Fitting an antibody to a mycobacterial ATPase

A methionine ends the target chain, offering a flexible, oily side chain beside a loop with exposed backbone and several helix-borne arginines. The target is a Mycobacterium AAA family ATPase, possibly just one domain of it, and the binder is an antibody Fv. All structures and binding effects here are computed, not measured, and may be mistaken.

Target: MTVYVVTGPPAAGKSTWVREHAQPGDITIDYDTLVQALSPDQPSDPVEQSPYVVMAAQAARDAAFNESADAAMADVYLMHAMPDRHALNRYRKHGCQIITIDPGYDECMRRAQDQRTPRQAAIVDDWYRRRGLVM

Starting design: VH: EVQLVESGGGLVQPGGSLRLSCEASEISSHSNLMNWVRQAPGKGLEWVSIINYHSQAKYADSVKGRFTISRDNSKNTMYLQMNSLRAEDTAVYYCARKYAELTIDFWGQGTLVTVSS VL: QSVLTQPPSVSAAPGQKVTISCSGSSSNSDDDFDSWYQQLPGTAPKLLIYDDDNRPSGIPDRFSGSKSGTSATLGITGLQTGDEADYYCGTFDYKQPRIVFGGGTKLTVL

Predicted structure:
Amino acid sequence: MTVYVVTGPPAAGKSTWVREHAQPGDITIDYDTLVQALSPDQPSDPVEQSPYVVMAAQAARDAAFNESADAAMADVYLMHAMPDRHALNRYRKHGCQIITIDPGYDECMRRAQDQRTPRQAAIVDDWYRRRGLVM
Amino acid sequence: EVQLVESGGGLVQPGGSLRLSCEASEISSHSNLMNWVRQAPGKGLEWVSIINYHSQAKYADSVKGRFTISRDNSKNTMYLQMNSLRAEDTAVYYCARKYAELTIDFWGQGTLVTVSS
Amino acid sequence: QSVLTQPPSVSAAPGQKVTISCSGSSSNSDDDFDSWYQQLPGTAPKLLIYDDDNRPSGIPDRFSGSKSGTSATLGITGLQTGDEADYYCGTFDYKQPRIVFGGGTKLTVL
């Protein structure tokens, strides 16, 4: 059993990568899917989502990770786009494999701009610059 | 594990030039930012230059215009072209890797550059 | 962050503990990572602490890191004579892409 934490900027293709690698019976933990399950018709951007739904979806994500990462006989795929330092430390201490999905700045920006979401484009730009990948 | 080996240091007169090389076990990943860091005798660490996967580069003010960092991803090698050398450039020069959001995780053993008449 | 300030030296006896401070390491977000490097006499620096409080494989747990506000702290317990070294804090300034080092702290184990 391996736990994969799949990270990367918006529009990077994290969901696609997980679909291509997960086997039947593997556990996939996805914030966006949890939001839709808890409160249908929420906007896709967490900033526009109800704060209570955000809190519940984050709690559900964390609980699903905690219950599946230790006890599951299947592989676990946790999608966490931009984990903070505390979350990364928890994943490292558990022995997770951290997978970063990075299609490159130009491609990720093109995808974010095609979705006509200026906030996502700003997040992509910030993600690359914070890592020195674009200067 | 990444291994970094510097070469090209030596004795040079003021105004001269040297080219340093850093051979690495792997630098072609998008997440590998390569650095030169120097340490004058008895002094602390001084960052010199950084280069990312796309060959975008930044330089310390003290070397800007005189030093040029470059990389050849096909050879897993980084270079520092040092021109118009001055006595204050005398130092051990380290190759250092920054990986993704981490700071420097691996250092080479250094190569000594001495600028003296 | 353009300047990281460390004490020039610290000392303690074998078996004791010591802390080394680094001021100016905090900046504008949780994404500014701080690191500590150990440089034993005559050797290259090596990574001791990353992301404020994480140890790479092979670093004993008597080395610890913490961060509070604009200060980072390296803690060393159970001091050994082999810990005598220079210690540097460092961070990546993404706004002016560069690595910033503190001035270094010489640890003497008496």

Binder residues carry HC (heavy chain) or LC (light chain), and unprefixed residues belong to the target. Numbering runs sequentially along each chain, not by an antibody scheme. Each round applies swaps to the incumbent, the best design so far, and they carry forward only if they improve on it.

Problem: What does HC p.Lys58Met + LC p.Asp51Trp + LC p.Pro97Trp do to the starting design?

Solution: Computed binding goes down. Originally HC Lys58 and LC Pro97 flank Met135, while LC Asp51 forms a salt bridge with Arg92. The variant cannot be placed reliably, so crowding by the tryptophans is only a guess.

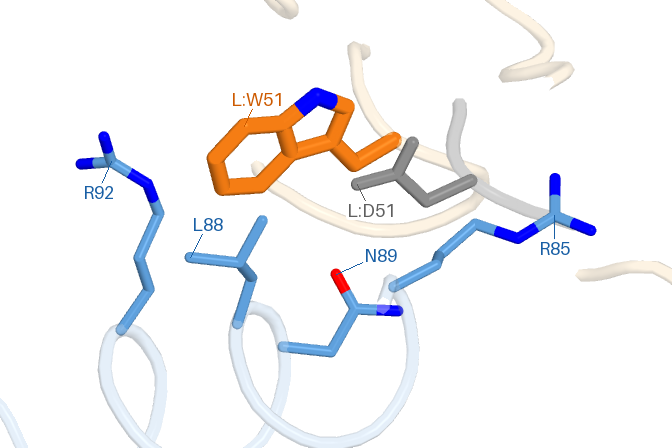
LC p.Asp51Trp near Arg85, Asn89 and Arg92, with the old side chain gray, the new one orange and target residues blue. Here and below, any dashes link polar atoms that lie close in one sampled model; only those that persist from model to model count as bonds in the text.

Problem: How does HC p.Gln56Met + LC p.Ser29Glu fare?

Solution: It is predicted to weaken binding. HC Gln56, in CDR-H2, hydrogen-bonds to the Met135 backbone, and LC Ser29 grazes Arg130. The new arrangement is uncertain, but a methionine side chain is poorly suited to that bond, which may contribute.

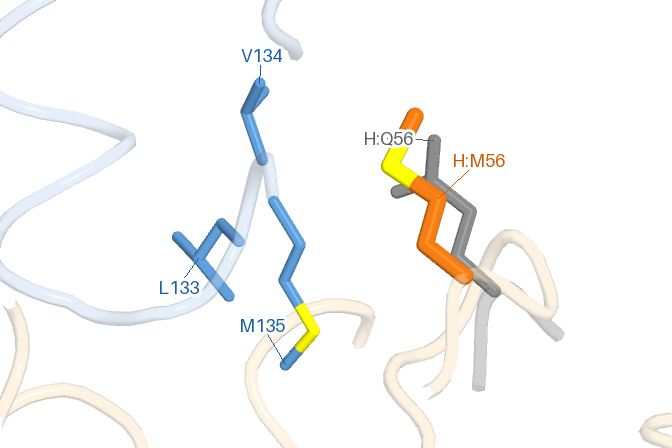
HC p.Gln56Met beside Leu133, Val134 and Met135.

Problem: What follows from HC p.Leu33Tyr + LC p.Asp52Asn + LC p.Tyr94His?

Solution: Predicted affinity falls sharply. In the incumbent, HC Leu33 rests on Gly132, LC Asp52 pairs with Arg85, and LC Tyr94 lies against Arg129 and Arg130. Glycine allows a close approach, perhaps leaving no room for a ring, though no dependable structure shows this.

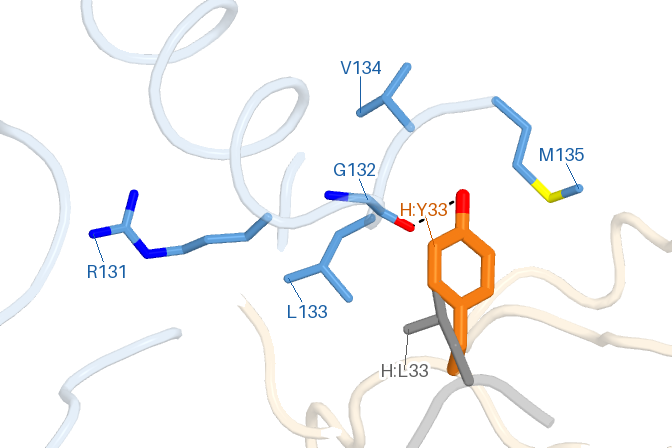
HC p.Leu33Tyr by the loop from Arg131 to Met135.

Problem: Where does HC p.Ser31Ala + LC p.Tyr94Trp lead?

Solution: The pair is predicted to be harmless, with no gain. HC residue 31 skims Leu133 either way. LC Trp94 still leans on Arg130, but that arginine loses its hydrogen bond to the tyrosine and its salt bridge to LC Asp31. New contact between LC Phe33 and Arg85 may compensate.

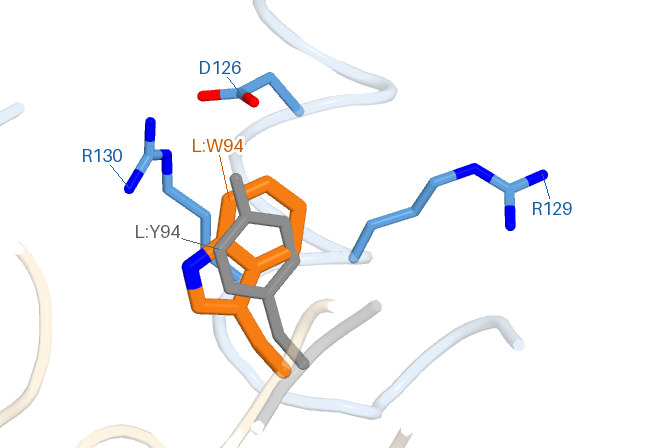
LC p.Tyr94Trp with Asp126, Arg129 and Arg130.

Problem: What comes of HC p.Asn52Ser + HC p.Gln56Glu + HC p.Ala100Gly?

Solution: This round is inferior by the score. HC Asn52 hydrogen-bonds to the backbone of Gly132 and Leu133, HC Gln56 holds Met135, and HC Ala100 brushes Arg131. Serine may be too short to replace the asparagine, but the variant's placement is unresolved.

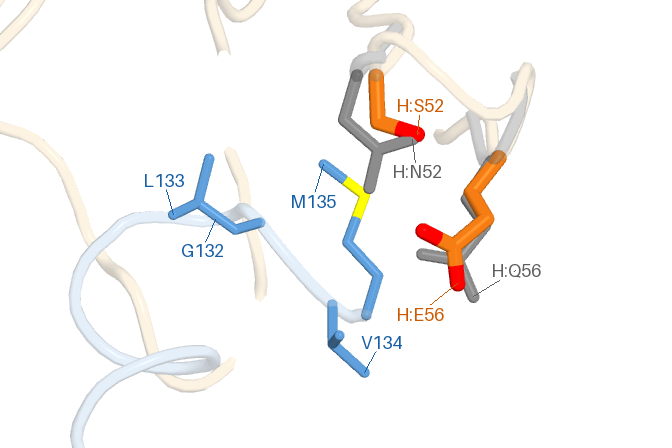
HC p.Asn52Ser + HC p.Gln56Glu overlaid on the incumbent's pose, along Gly132 to Met135.

Problem: How does HC p.His30Tyr + LC p.Tyr50Trp + LC p.Asp51Gly compare?

Solution: Computed binding stays about level. Faint contacts become fuller as HC Tyr30 meets Asp102 and Leu133 and framework residue LC Trp50 meets Arg92. LC Gly51 gives up the Arg92 salt bridge and bonds through its backbone to Asn89. Gains and losses plausibly cancel.

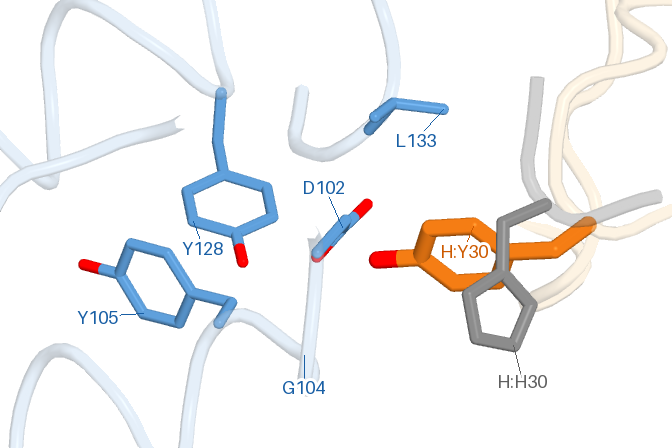
HC p.His30Tyr among Asp102, Gly104 and Leu133.

Problem: What is the effect of HC p.Gln56Glu + LC p.Asn54Gln?

Solution: Predicted affinity is essentially unchanged. HC Glu56, shaped like glutamine, keeps the Met135 backbone bond, while LC residue 54 goes from hydrogen-bonding Asn89 to simply touching it. This suggests that the earlier loss involving HC Glu56 owes more to its companion swaps.

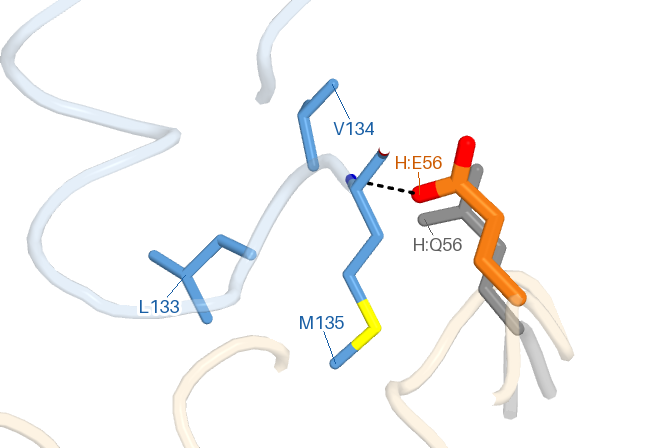
HC p.Gln56Glu next to Leu133, Val134 and Met135.

Problem: What happens with LC p.Phe92Leu + LC p.Tyr94Arg, both in CDR-L3?

Solution: The pair is predicted to be harmful. It removes the rings covering Gly132, Arg129 and Arg130, and no clear binding geometry emerges. Lost surface and a positive charge facing arginines are both plausible causes.

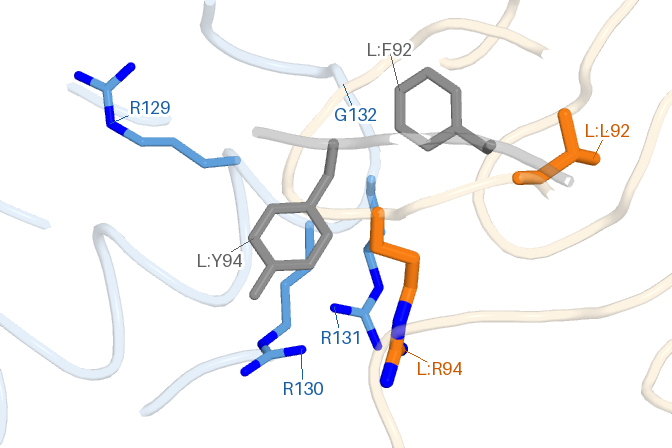
LC p.Phe92Leu + LC p.Tyr94Arg overlaid on the incumbent's pose, beside Arg129 to Gly132.

Problem: What about HC p.Leu33Phe + LC p.Asp52Ser + LC p.Tyr94Arg?

Solution: Computed binding goes down steeply. The residues facing Gly132, Arg85 and Arg130 again change together, and their new contacts cannot be trusted. A rigid ring against the loop or repulsion between arginines could be responsible.

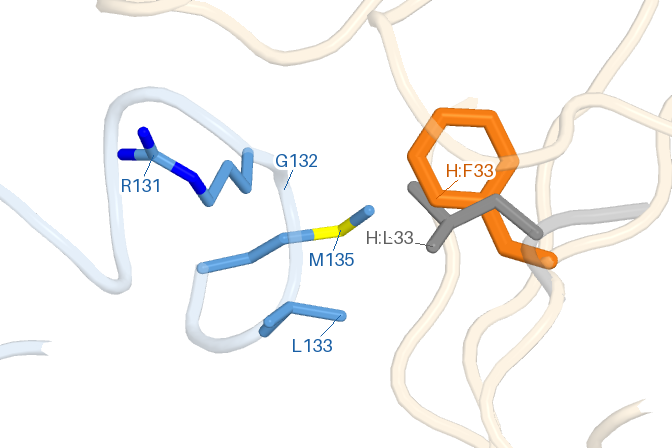
HC p.Leu33Phe overlaid on the incumbent's pose, near Gly132 and Leu133.

Problem: How does LC p.Phe33Trp + LC p.Phe92Trp turn out?

Solution: It is predicted to strengthen binding and becomes the incumbent. LC Phe33 has no lasting contact, whereas LC Trp33 reaches Arg85 and Leu88. LC Trp92 shifts from Gly132 to Arg131 and hydrogen-bonds to the Arg130 backbone, which phenylalanine's ring cannot do. Broad indoles suit flat arginine groups, so either swap may help. Elsewhere HC His30 and HC Ser31 gain bonds to Gly104 and Asp102, while LC Asn54 loses its bond to Asn89.

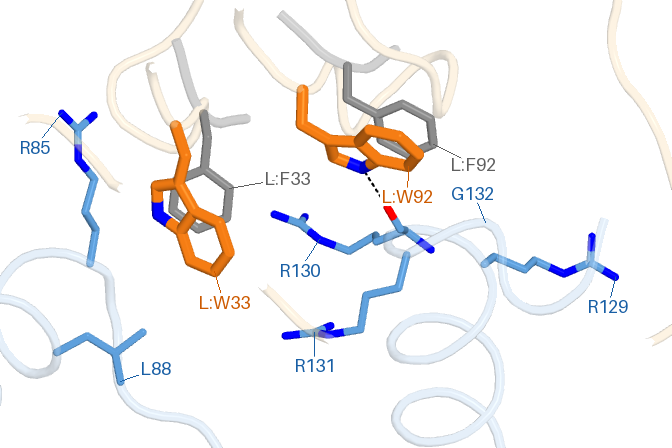
LC p.Phe33Trp + LC p.Phe92Trp with Arg85, Leu88, Arg130 and Arg131.

Problem: What does HC p.His54Tyr + HC p.Lys58Arg + LC p.Pro97Val do?

Solution: Predicted affinity rises, and all three swaps carry forward. Where HC His54 only skims Leu133, HC Tyr54 lies against helical Tyr105 and Asp106. HC Arg58 keeps the lysine's contact with Met135, and LC residue 97, now near Arg130 as proline, returns to Met135 as valine. Wider helix coverage and a snugger methionine pocket may share the credit.

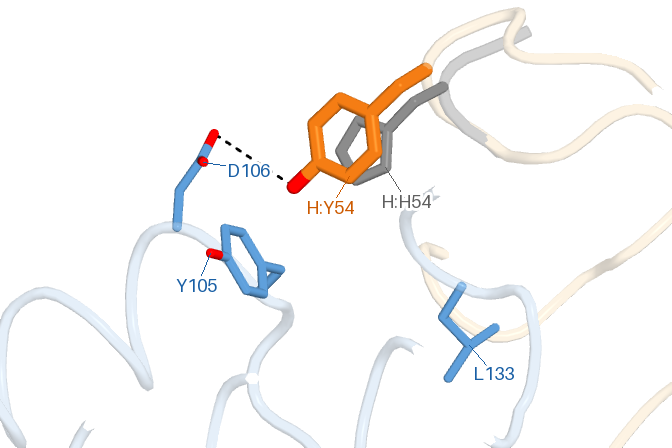
HC p.His54Tyr alongside Tyr105, Asp106 and Leu133.

Problem: Where does LC p.Asp31Gly + LC p.Asp51Ser + LC p.Tyr94Trp land?

Solution: It roughly ties by the score, so the incumbent stays. The aspartates' salt bridges to Arg130 and Arg92 disappear, and LC Trp94 covers Arg130 without the tyrosine's hydrogen bond. These polar links may add little, perhaps because water competes for them.

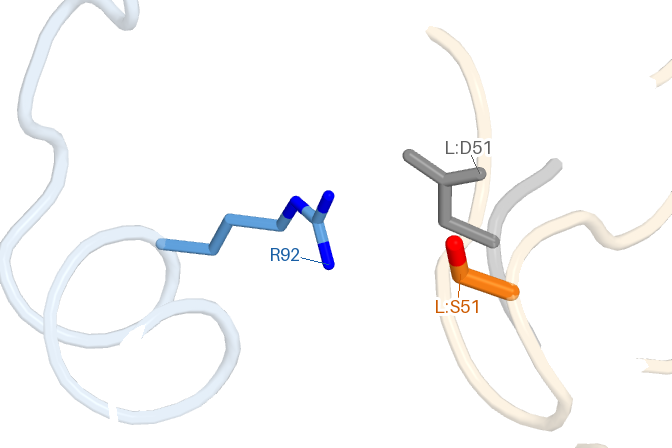
LC p.Asp51Ser opposite Arg92.

Problem: What results from HC p.Leu33Tyr + LC p.Asp31Thr?

Solution: It is predicted to be very harmful. HC Leu33 sits against Gly132 and Leu133, and LC Asp31 pairs with Arg130, but the variant finds no convincing fit. Since the previous round tolerates losing that salt bridge, suspicion falls mainly on the tyrosine.

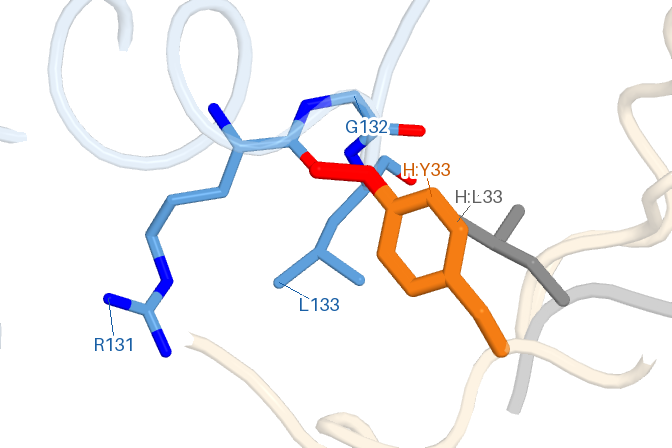
HC p.Leu33Tyr facing Arg131, Gly132 and Leu133.

Problem: How does HC p.Leu33Met + HC p.Arg58Tyr + HC p.Leu102Ile perform?

Solution: It is far inferior by the score. HC Leu33 and HC Arg58 touch the terminal loop, while HC Leu102 has no stable target partner. The new contacts are unknown. Methionine has no ring, so leucine's particular branched shape may matter, though the other swaps could contribute.

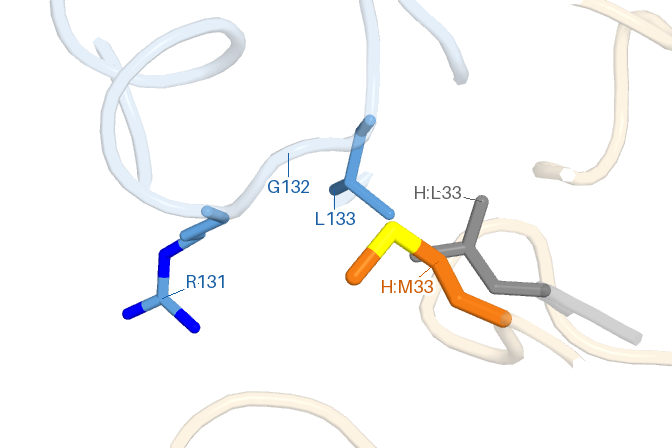
HC p.Leu33Met by Arg131, Gly132 and Leu133.

Problem: What follows from LC p.Asp30Gln + LC p.Asp52Trp + LC p.Asp53Thr?

Solution: Computed binding goes up, and the swaps are kept. LC residue 52 trades its Arg85 salt bridge for a broad ring against Arg85 and His86, while LC residues 30 and 53 remain peripheral. Arg85 gains HC Glu101 as a charge partner and no longer sits close to positive LC Lys67. Added packing and better charge pairing probably both help.

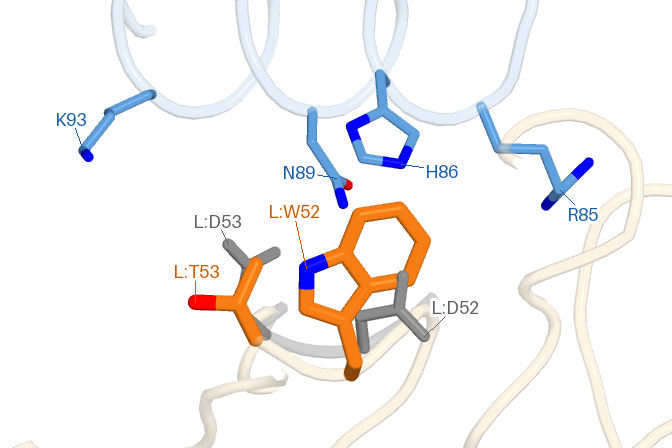
LC p.Asp52Trp + LC p.Asp53Thr near Arg85, His86, Asn89 and Lys93.

This incumbent is the best design overall, with predicted binding far above the start and a moderately confident interface.

Final design: VH: EVQLVESGGGLVQPGGSLRLSCEASEISSHSNLMNWVRQAPGKGLEWVSIINYYSQARYADSVKGRFTISRDNSKNTMYLQMNSLRAEDTAVYYCARKYAELTIDFWGQGTLVTVSS VL: QSVLTQPPSVSAAPGQKVTISCSGSSSNSQDDWDSWYQQLPGTAPKLLIYDWTNRPSGIPDRFSGSKSGTSATLGITGLQTGDEADYYCGTWDYKQVRIVFGGGTKLTVL

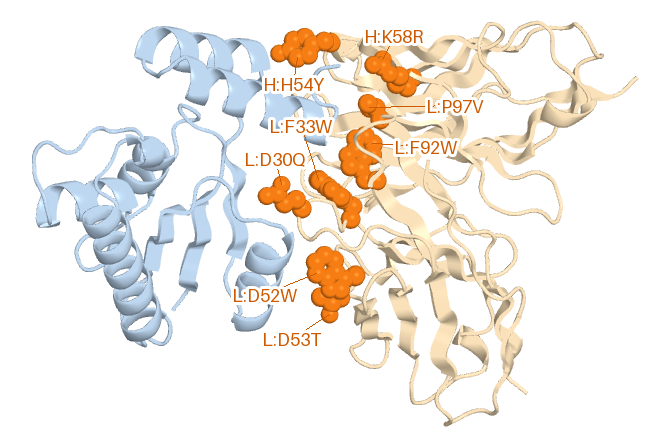
The final complex, with the target pale blue, the binder pale orange and side chains that differ from the start as orange spheres.

Along the terminal loop, the predictions favor leucine at HC 33 against Gly132 and Leu133, and polar side chains at HC 52 and HC 56 that reach the backbone. Around Met135 they favor aliphatic surface, supplied by the stem of HC Arg58 and by LC Val97.

On the helices, they favor aromatic faces: tryptophans at LC 33 and LC 52 for Arg85, tryptophan at LC 92 for Arg131, tyrosine or tryptophan at LC 94 for Arg130, and tyrosine at HC 54 for Tyr105 and Asp106. Acidic HC Glu101 pairs with Arg85 and Arg131, whereas the salt bridges from LC 31 and LC 51 appear dispensable.

The predictions argue most strongly against replacing HC Leu33, a feature of every large drop. They also discourage arginine or histidine at LC 94, tryptophan at LC 51, and removing the side chains that bond to the loop's backbone. Because every round combines swaps, each single-position preference remains an inference.